Changing a minibinder against an Enterococcus phage tail terminator protein

The target is a phage tail terminator family protein from Enterococcus, or possibly one domain of it.

Target sequence: MDIMTAIGNALKVAIPDIKRIYREKTEQGFVGHSFYVYPIMERATAEISNYEMRRLSYCVVYFPDESKRNINRQLDEMRARLLDNVTHLPGVNLRLLDREAEPVDGALNYTFSVRYRGIYEQEYNPMTSLTQKGGVAENDS

Starting binder, 67 residues: MSLEEELAIRVLTKDFELAIEKYGNDPKSPSIRSLFDALASFGLTEEEIERRYREAARKVEERRRRQ

Modelled complex:
């Protein structure tokens, strides 16, 4: 299960009344009382051997129901619901780090990171191996 | 275009500023690429999205000079 899917699932469990959860591409029609999810950053820090620590950050934008008169109340209530209830991604068993909720021009941005240790594959290219040995390979000029 | 779509475009455009301010001005970063994709899905042309991105970068630079 990829992390974007896990985020969508966690949001639906925590906020079951949400009307839509959009990901990197919007589908037909866009409605209020909805989330839009997009990635912000990916960082990998090399560790011993082939291990690396990966940190990925995401933004969840909440769009209130514009047909209602209580927009600020919707934002305030959703801020509390997200901070209180969206703290973990059970589908991938990752805790949300650095969780922040901030209003942005009539919507609400909920940002967070996840962190996990991964093993990156080393790809062995025969040409690269010959170059590293300093053999008789011709120079590229 | 609905009011919800107009709000989404405005907010995602503002998110360029927040991404640049918090994570730096890197046109190849996942956040900038994701915002381009998001705004394109609402029907904006690449030219319009680039204009919004450049304006966001300008606004962040102006705020840094005031500090």
């Amino acid at each position: 299960m990829d992390i974007m899917t896990a985020i969508g699932n966690a949001l639906k469990v925590a906020i079951p009344d949400i009307k839509r959860i959009y990901r990197e591409k919007t589908e037909q029609g866009f409605v209020g009382h909805s989330f839009y999810v997009y990635p912000i950053m990916e960082r990998a820090t090399a560790e011993i051997s082939n291990y690396e620590m990966r940190r990925l950050s995401y933004c969840v934008v909440y769009f209130p129901d514009e047909s209602k008169r209580n927009i600020n109340r919707q934002l305030d209530e959703m801020r509390a619901r997200l901070l209180d209830n969206v703290t973990h991604l059970p589908g991938v068993n990752l805790r949300l780090l650095d969780r922040e909720a901030e209003p942005v021009d009539g919507a609400l941005n909920y940002t967070f990171s996840v962190r996990y240790r991964g093993i990156y594959e080393q790809e062995y290219n025969p040409m690269t191996s010959l170059t590293q040995k300093g053999g008789v390979a011709e120079n590229d000029s | 275009m609905s009011l919800e779509e107009e709000l989404a475009i405005r907010v995602l455009t503002k998110d360029f500023e927040l991404a640049i301010e918090k994570y730096g001005n890197d046109p190849k970063s996942p956040s900038i690429r994701s915002l381009f994709d998001a705004l394109a899905s609402f029907g904006l042309t690449e030219e319009e999205i680039e204009r919004r991105y450049r304006e966001a970068a300008r606004k962040v630079e102006e705020r840094r000079r005031r500090q």

The site on the target combines strands, carrying Tyr36, Tyr38, Ile40, Phe63, Val104 and Asn109, with loops that include Lys25 to Gly32, Glu66 and Asp105. The binder meets it with two helices. All structures and effects described here are computed by a model, not measured. Each step alters the reference, meaning the best design up to that point.

Step 1. Changing alanine 38 to valine, in the binder's second helix, is expected to weaken the complex. Ala38 rests against target Tyr36. Valine also reaches target Tyr38, but binder Ser34 loses its packing on that ring, which suggests that the branched side chain crowds its neighbours.

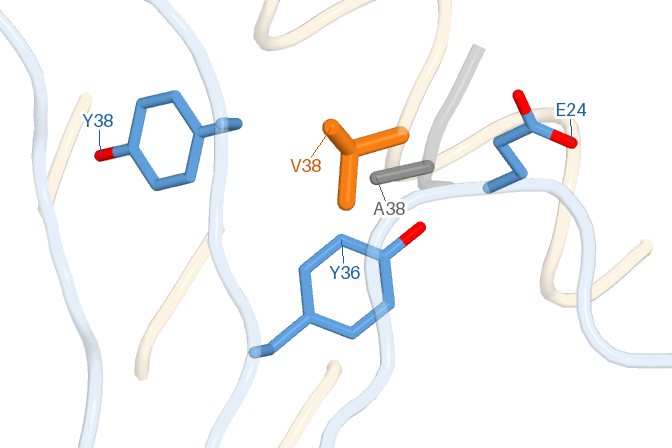
Alanine 38 to valine near target Tyr36 and Tyr38, with the old side chain gray, the new one orange and target residues blue. The close-ups each come from a single predicted structure, whose polar contacts are dashed; some don't hold up in repeat predictions, and the text doesn't count them.

Step 2. Versus the reference, the alanine 38 to leucine variant is probably a much weaker binder. Like valine, leucine touches both Tyr36 and Tyr38 of the target. A hydrophobic group ordinarily suits aromatic neighbours, so the likely problem is lack of room. Ala38 stays.

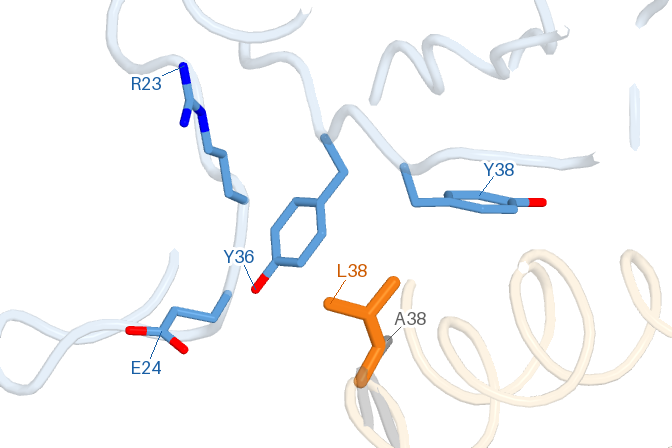
Alanine 38 to leucine near target Arg23, Glu24, Tyr36 and Tyr38.

Step 3. For predicted binding, alanine 8 to serine together with leucine 18 to valine is about neutral. In the first helix, Ser8 gains a hydrogen bond to the backbone of target Phe30 but gives up alanine's contact with Phe63. The shorter Val18 no longer holds target Val104. Gains and losses may cancel, and neither change is kept.

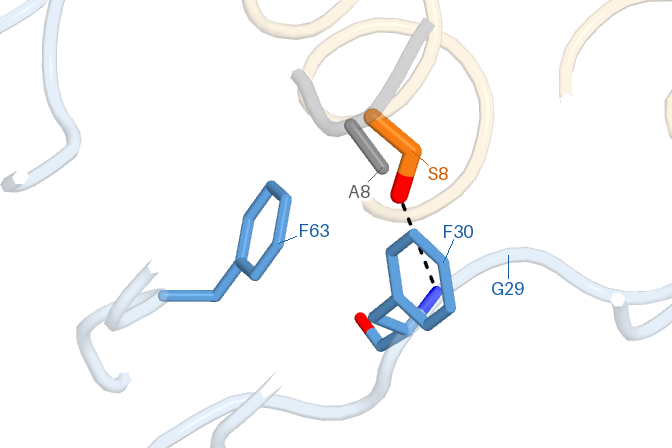
Alanine 8 to serine near target Gly29, Phe30 and Phe63.

Step 4. Bearing the phenylalanine 42 to asparagine change, the binder is predicted to bind more strongly. Phe42, in the second helix, simply lies against target Phe30. Asparagine keeps that contact and adds a hydrogen bond to the Phe30 backbone, plausibly satisfying a polar group of the loop that a phenyl ring cannot. Binder Leu12 also picks up target Tyr36. This variant becomes the reference.

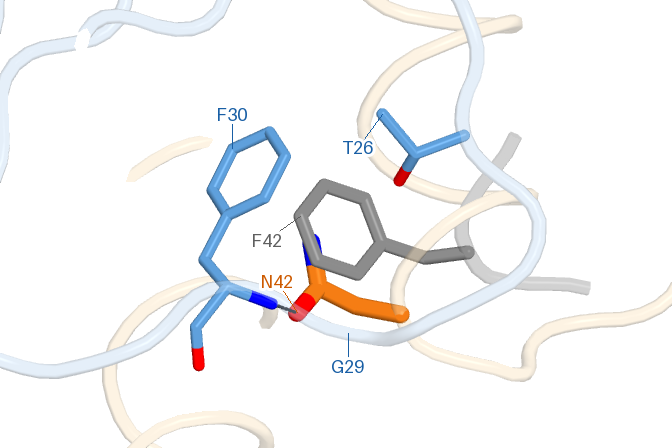
Phenylalanine 42 to asparagine near target Thr26, Gly29 and Phe30.

Step 5. Next to the reference, the alanine 38 to glutamine variant is predicted to bind far worse. Ala38 now nestles against target Phe30 and Tyr36. The model cannot place the variant reliably, so there are no new contacts to interpret, though the result agrees with a shortage of space.

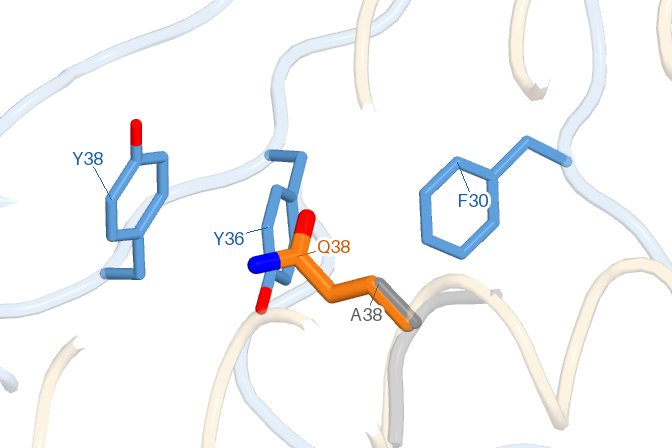
Alanine 38 to glutamine, with the variant laid onto the earlier design's pose, near target Phe30, Tyr36 and Tyr38.

Step 6. If the binder acquires glutamate 4 to tyrosine and alanine 40 to glycine, the modelled complex is much less stable. Glu4 touches target Val31 and lies near the like-charged Asp65. Tyrosine hydrogen bonds to Asp65 and extends to Gly32 and Glu66, which looks favorable. However, Gly40 loses a faint contact with target Lys25, and binder Ser41 loses its hydrogen bond to target Thr26. Glycine may loosen the second helix, but the two effects cannot be separated.

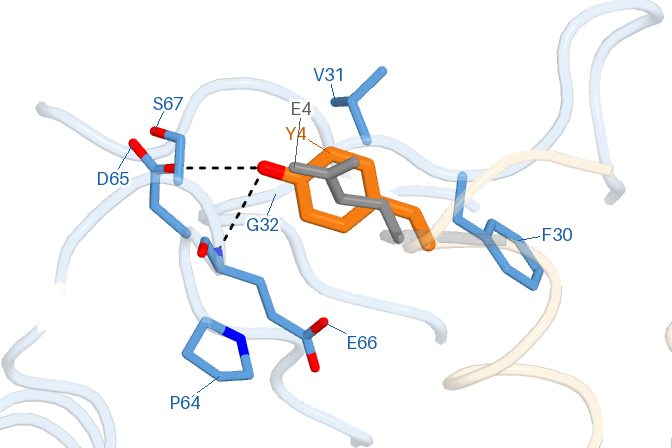
Glutamate 4 to tyrosine near target Val31, Gly32, Asp65 and Glu66.

Step 7. Changing serine 34 to threonine is expected to weaken the complex greatly. Ser34, in the second helix, sits against target Tyr38 and makes a hydrogen bond to Tyr36 that involves the backbone. Threonine keeps the packing but loses that bond. Its extra methyl group may disturb the close approach of helix to strand.

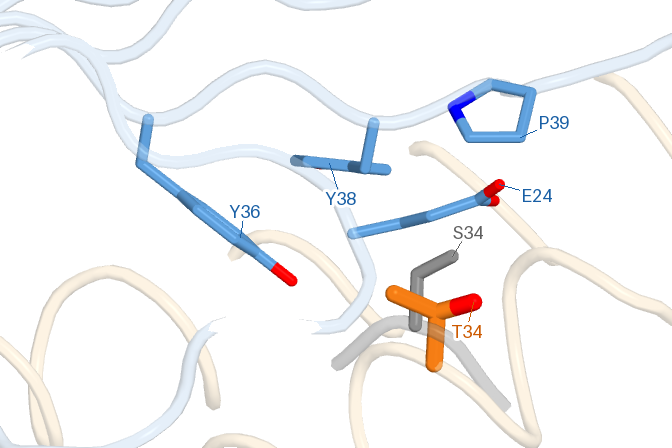
Serine 34 to threonine near target Tyr36, Tyr38 and Pro39.

Step 8. Compared with the reference, the glutamate 4 to threonine variant is probably the stronger binder. The negative charge near target Asp65 disappears. Threonine packs along target Phe30, Val31 and Gly32 and forms a backbone hydrogen bond with Glu66. Relief of repulsion and a snugger fit to the loop could both contribute. The reference now carries Thr4 and Asn42.

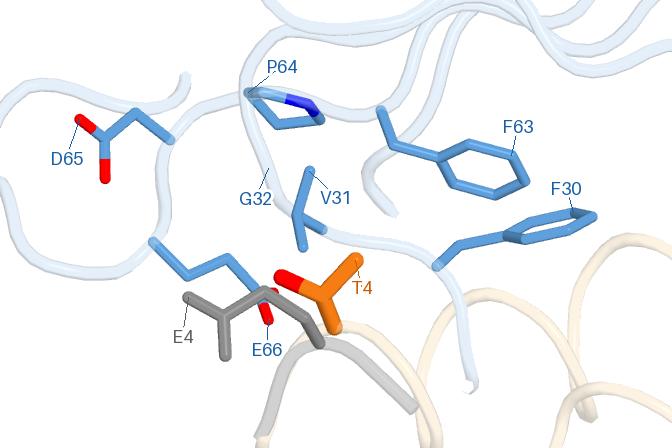
Glutamate 4 to threonine near target Phe30, Val31, Gly32, Asp65 and Glu66.

Step 9. As far as predicted binding goes, threonine 4 to serine with asparagine 42 to glycine is strongly detrimental. Ser4 still touches target Val31 and hydrogen bonds to the Gly32 backbone, but lets go of Phe30 and Glu66. Gly42 merely grazes Phe30 and lacks asparagine's hydrogen bond. Both changes thin the contact with the same loop, and either could be responsible.

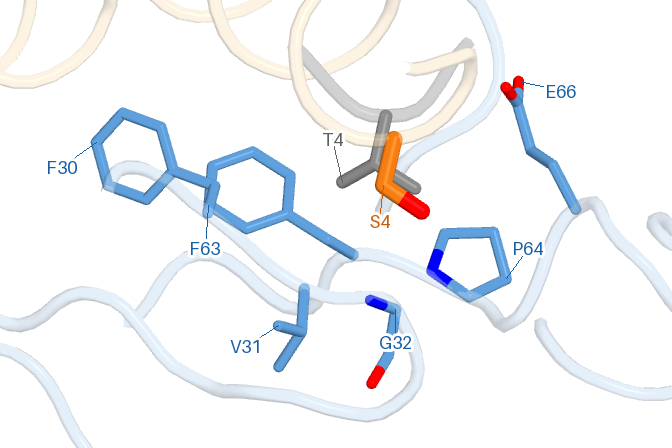
Threonine 4 to serine near target Phe30, Val31, Gly32 and Glu66.

Step 10. With alanine 38 to glutamine, now on the Thr4 reference, the binder is predicted to bind much less strongly. This time glutamine can be placed: it keeps alanine's contacts with target Phe30 and Tyr36 and hydrogen bonds to the Thr26 backbone. Yet binder Glu5 and Arg10 lose their bonds to the backbones of target Gly29 and Asp105. The larger residue apparently fits only by disturbing the rest of the interface.

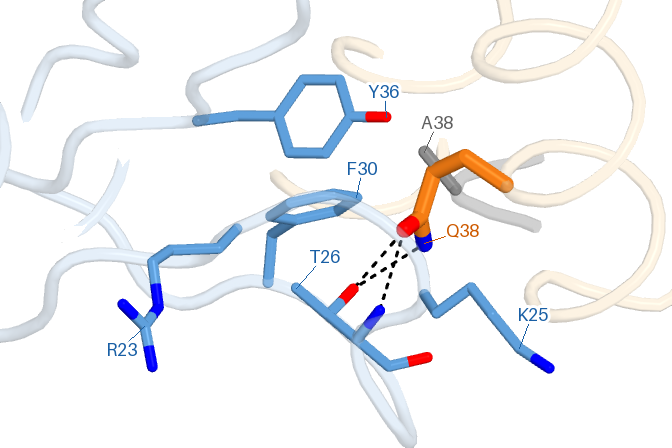
Alanine 38 to glutamine near target Thr26, Phe30 and Tyr36.

Step 11. Set beside the reference, the asparagine 42 to leucine variant is expected to bind far worse. Leucine is similar in size and still lies against target Phe30, but cannot hydrogen bond to its backbone. Binder Ala38 also loses contact with Phe30. Together with step 4, this suggests that asparagine's polar amide matters more here than hydrophobic packing.

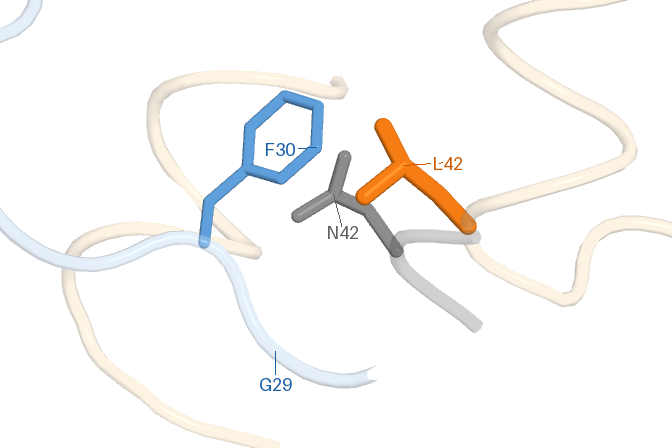
Asparagine 42 to leucine near target Gly29 and Phe30.

Step 12. With aspartate 15 to asparagine and serine 31 to alanine, the complex is predicted to be more stable. Asn15, in the first helix, keeps aspartate's hydrogen bonds to target Tyr38 and Asn109, perhaps avoiding the cost of burying a charge. Ala31, in the second, retains serine's packing on target Tyr38 and Ile40 and adds a backbone-to-backbone hydrogen bond with Pro39. Neither change is tested alone, and both join the reference.

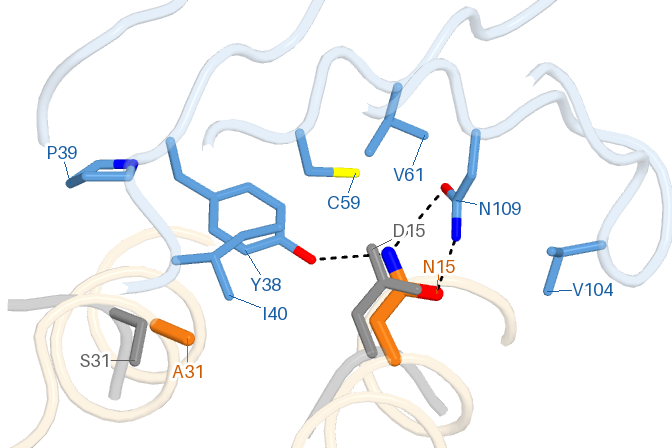
Aspartate 15 to asparagine and serine 31 to alanine near target Tyr38, Pro39, Ile40 and Asn109.

Step 13. Changing tyrosine 23 to leucine and alanine 31 to tyrosine is expected to weaken the complex greatly. Leu23 preserves the contacts with target Ile40 and Met41. Tyr31 reaches target Met41 and hydrogen bonds to Glu42, but loses Tyr38 and the backbone bond with Pro39. Binder Pro30 and Ser34 lose packing too. The large ring may prop the helix off the strand, although the pair is not tested separately.

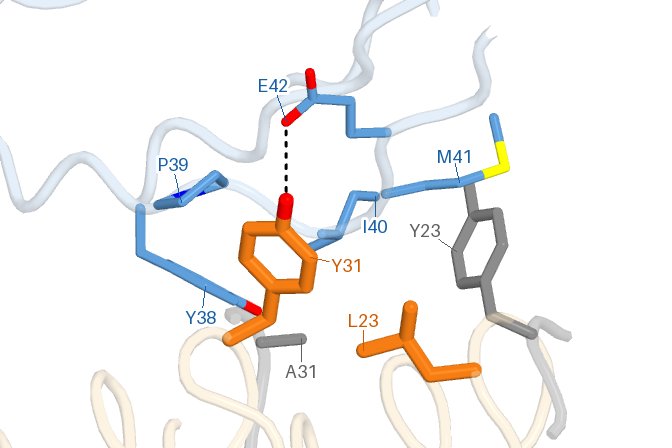
Alanine 31 to tyrosine and tyrosine 23 to leucine near target Tyr38, Pro39, Ile40, Met41 and Glu42.

Step 14. Versus the reference, the leucine 3 to lysine variant is probably about as good a binder. Both residues lean on target Glu66 from the start of the first helix. Lysine forms no salt bridge despite its opposite charge, and binder Thr4 loses its backbone bond with Glu66. Leu3 is retained.

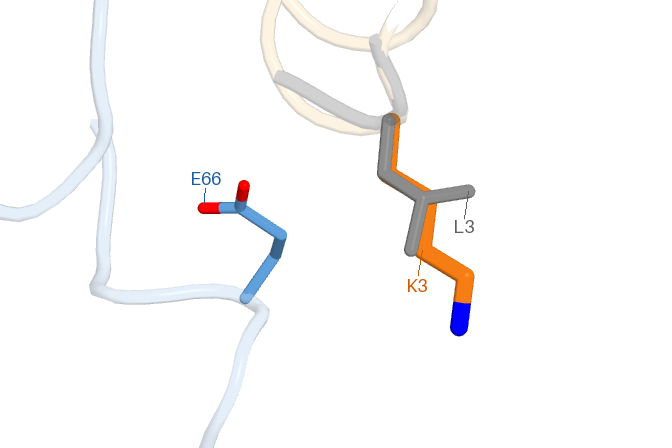
Leucine 3 to lysine near target Glu66.

Step 15. For predicted binding, arginine 10 to tyrosine is detrimental. Arg10, in the first helix, hydrogen bonds to the backbone of target Asp105. Tyrosine also bonds to Asp105 and packs against it, but binder Leu7 and Val11 lose contact with target Pro64 and Asp105, respectively. A flexible, positive side chain may suit this acidic loop better than a rigid ring.

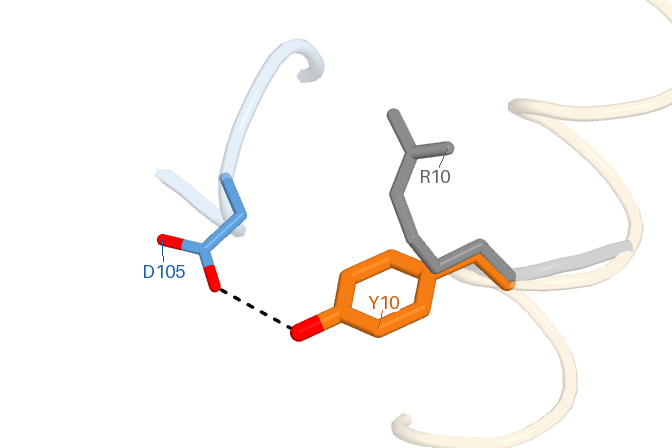
Arginine 10 to tyrosine near target Asp105.

Step 16. Carrying tyrosine 23 to valine and alanine 40 to glutamine, the binder is predicted to bind with roughly unchanged strength. Val23 still covers target Ile40 and Met41. Gln40 packs against and hydrogen bonds to target Lys25, which alanine only brushes. Both positions may be tolerant, or the effects may offset each other. The reference is unchanged.

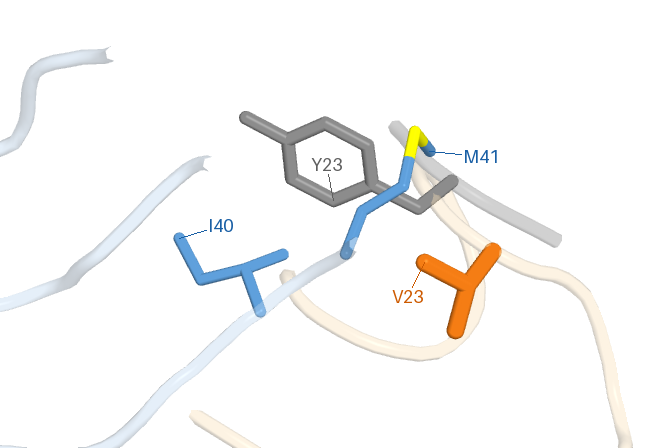
Tyrosine 23 to valine near target Ile40 and Met41.

Step 17. Next to the current reference, the serine 34 to threonine variant is predicted to bind far worse. Threonine trades serine's contacts with target Tyr36 and Tyr38 for packing on Pro39 and a hydrogen bond to its backbone. As in step 7, the bond to Tyr36 is lost, again suggesting that a branched residue does not fit here.

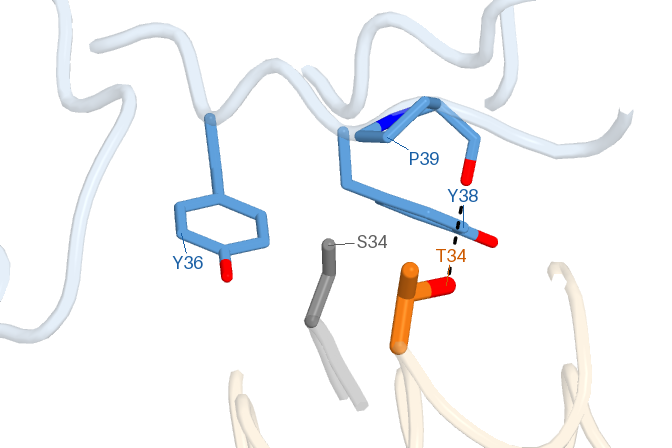
Serine 34 to threonine near target Tyr36, Tyr38 and Pro39.

The best design is the reference from step 12, which carries Thr4, Asn15, Ala31 and Asn42. It is predicted to bind far better than the starting design, and its interface is modelled with confidence.

Final binder: MSLTEELAIRVLTKNFELAIEKYGNDPKSPAIRSLFDALASNGLTEEEIERRYREAARKVEERRRRQ

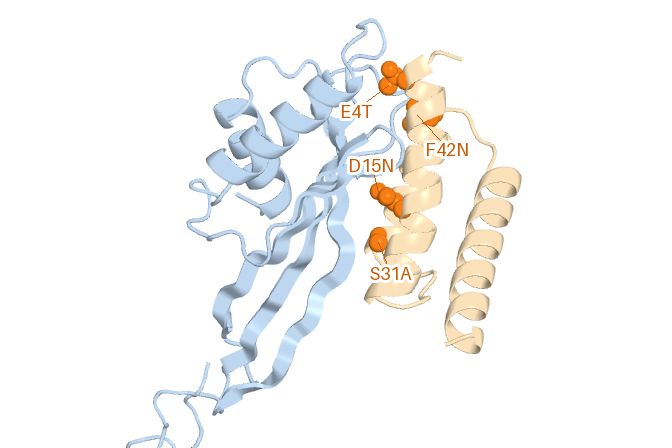
The whole final complex, with the target pale blue, the binder pale orange and the side chains that differ from the start as orange spheres.

Against this target, the predictions favor a first helix whose hydrophobic Leu7, Ala8, Val11 and Leu12 cover target Phe63 and nearby Tyr36 and Val104. Around that core, they favor a compact, uncharged threonine at binder position 4, arginine at 10 for the Asp105 loop, and a hydrogen-bonding residue at 15 for target Tyr38 and Asn109. On the second helix, they favor small residues facing the strand from target Tyr36 to Ile40, namely Ala31, Ser34 and Ala38, followed by Asn42 to bond to the target's Phe30 backbone. Support for Asn15 and Ala31 comes from their introduction as a pair.

The predictions disfavor extra bulk at binder positions 34 and 38, and probably 31, as well as a purely hydrophobic residue at 42 and an acidic one near target Asp65. Both variants that introduce glycine into the second helix also fare poorly, though each carries another change. Throughout, a new contact is worth little if it costs the close fit of the residues around it.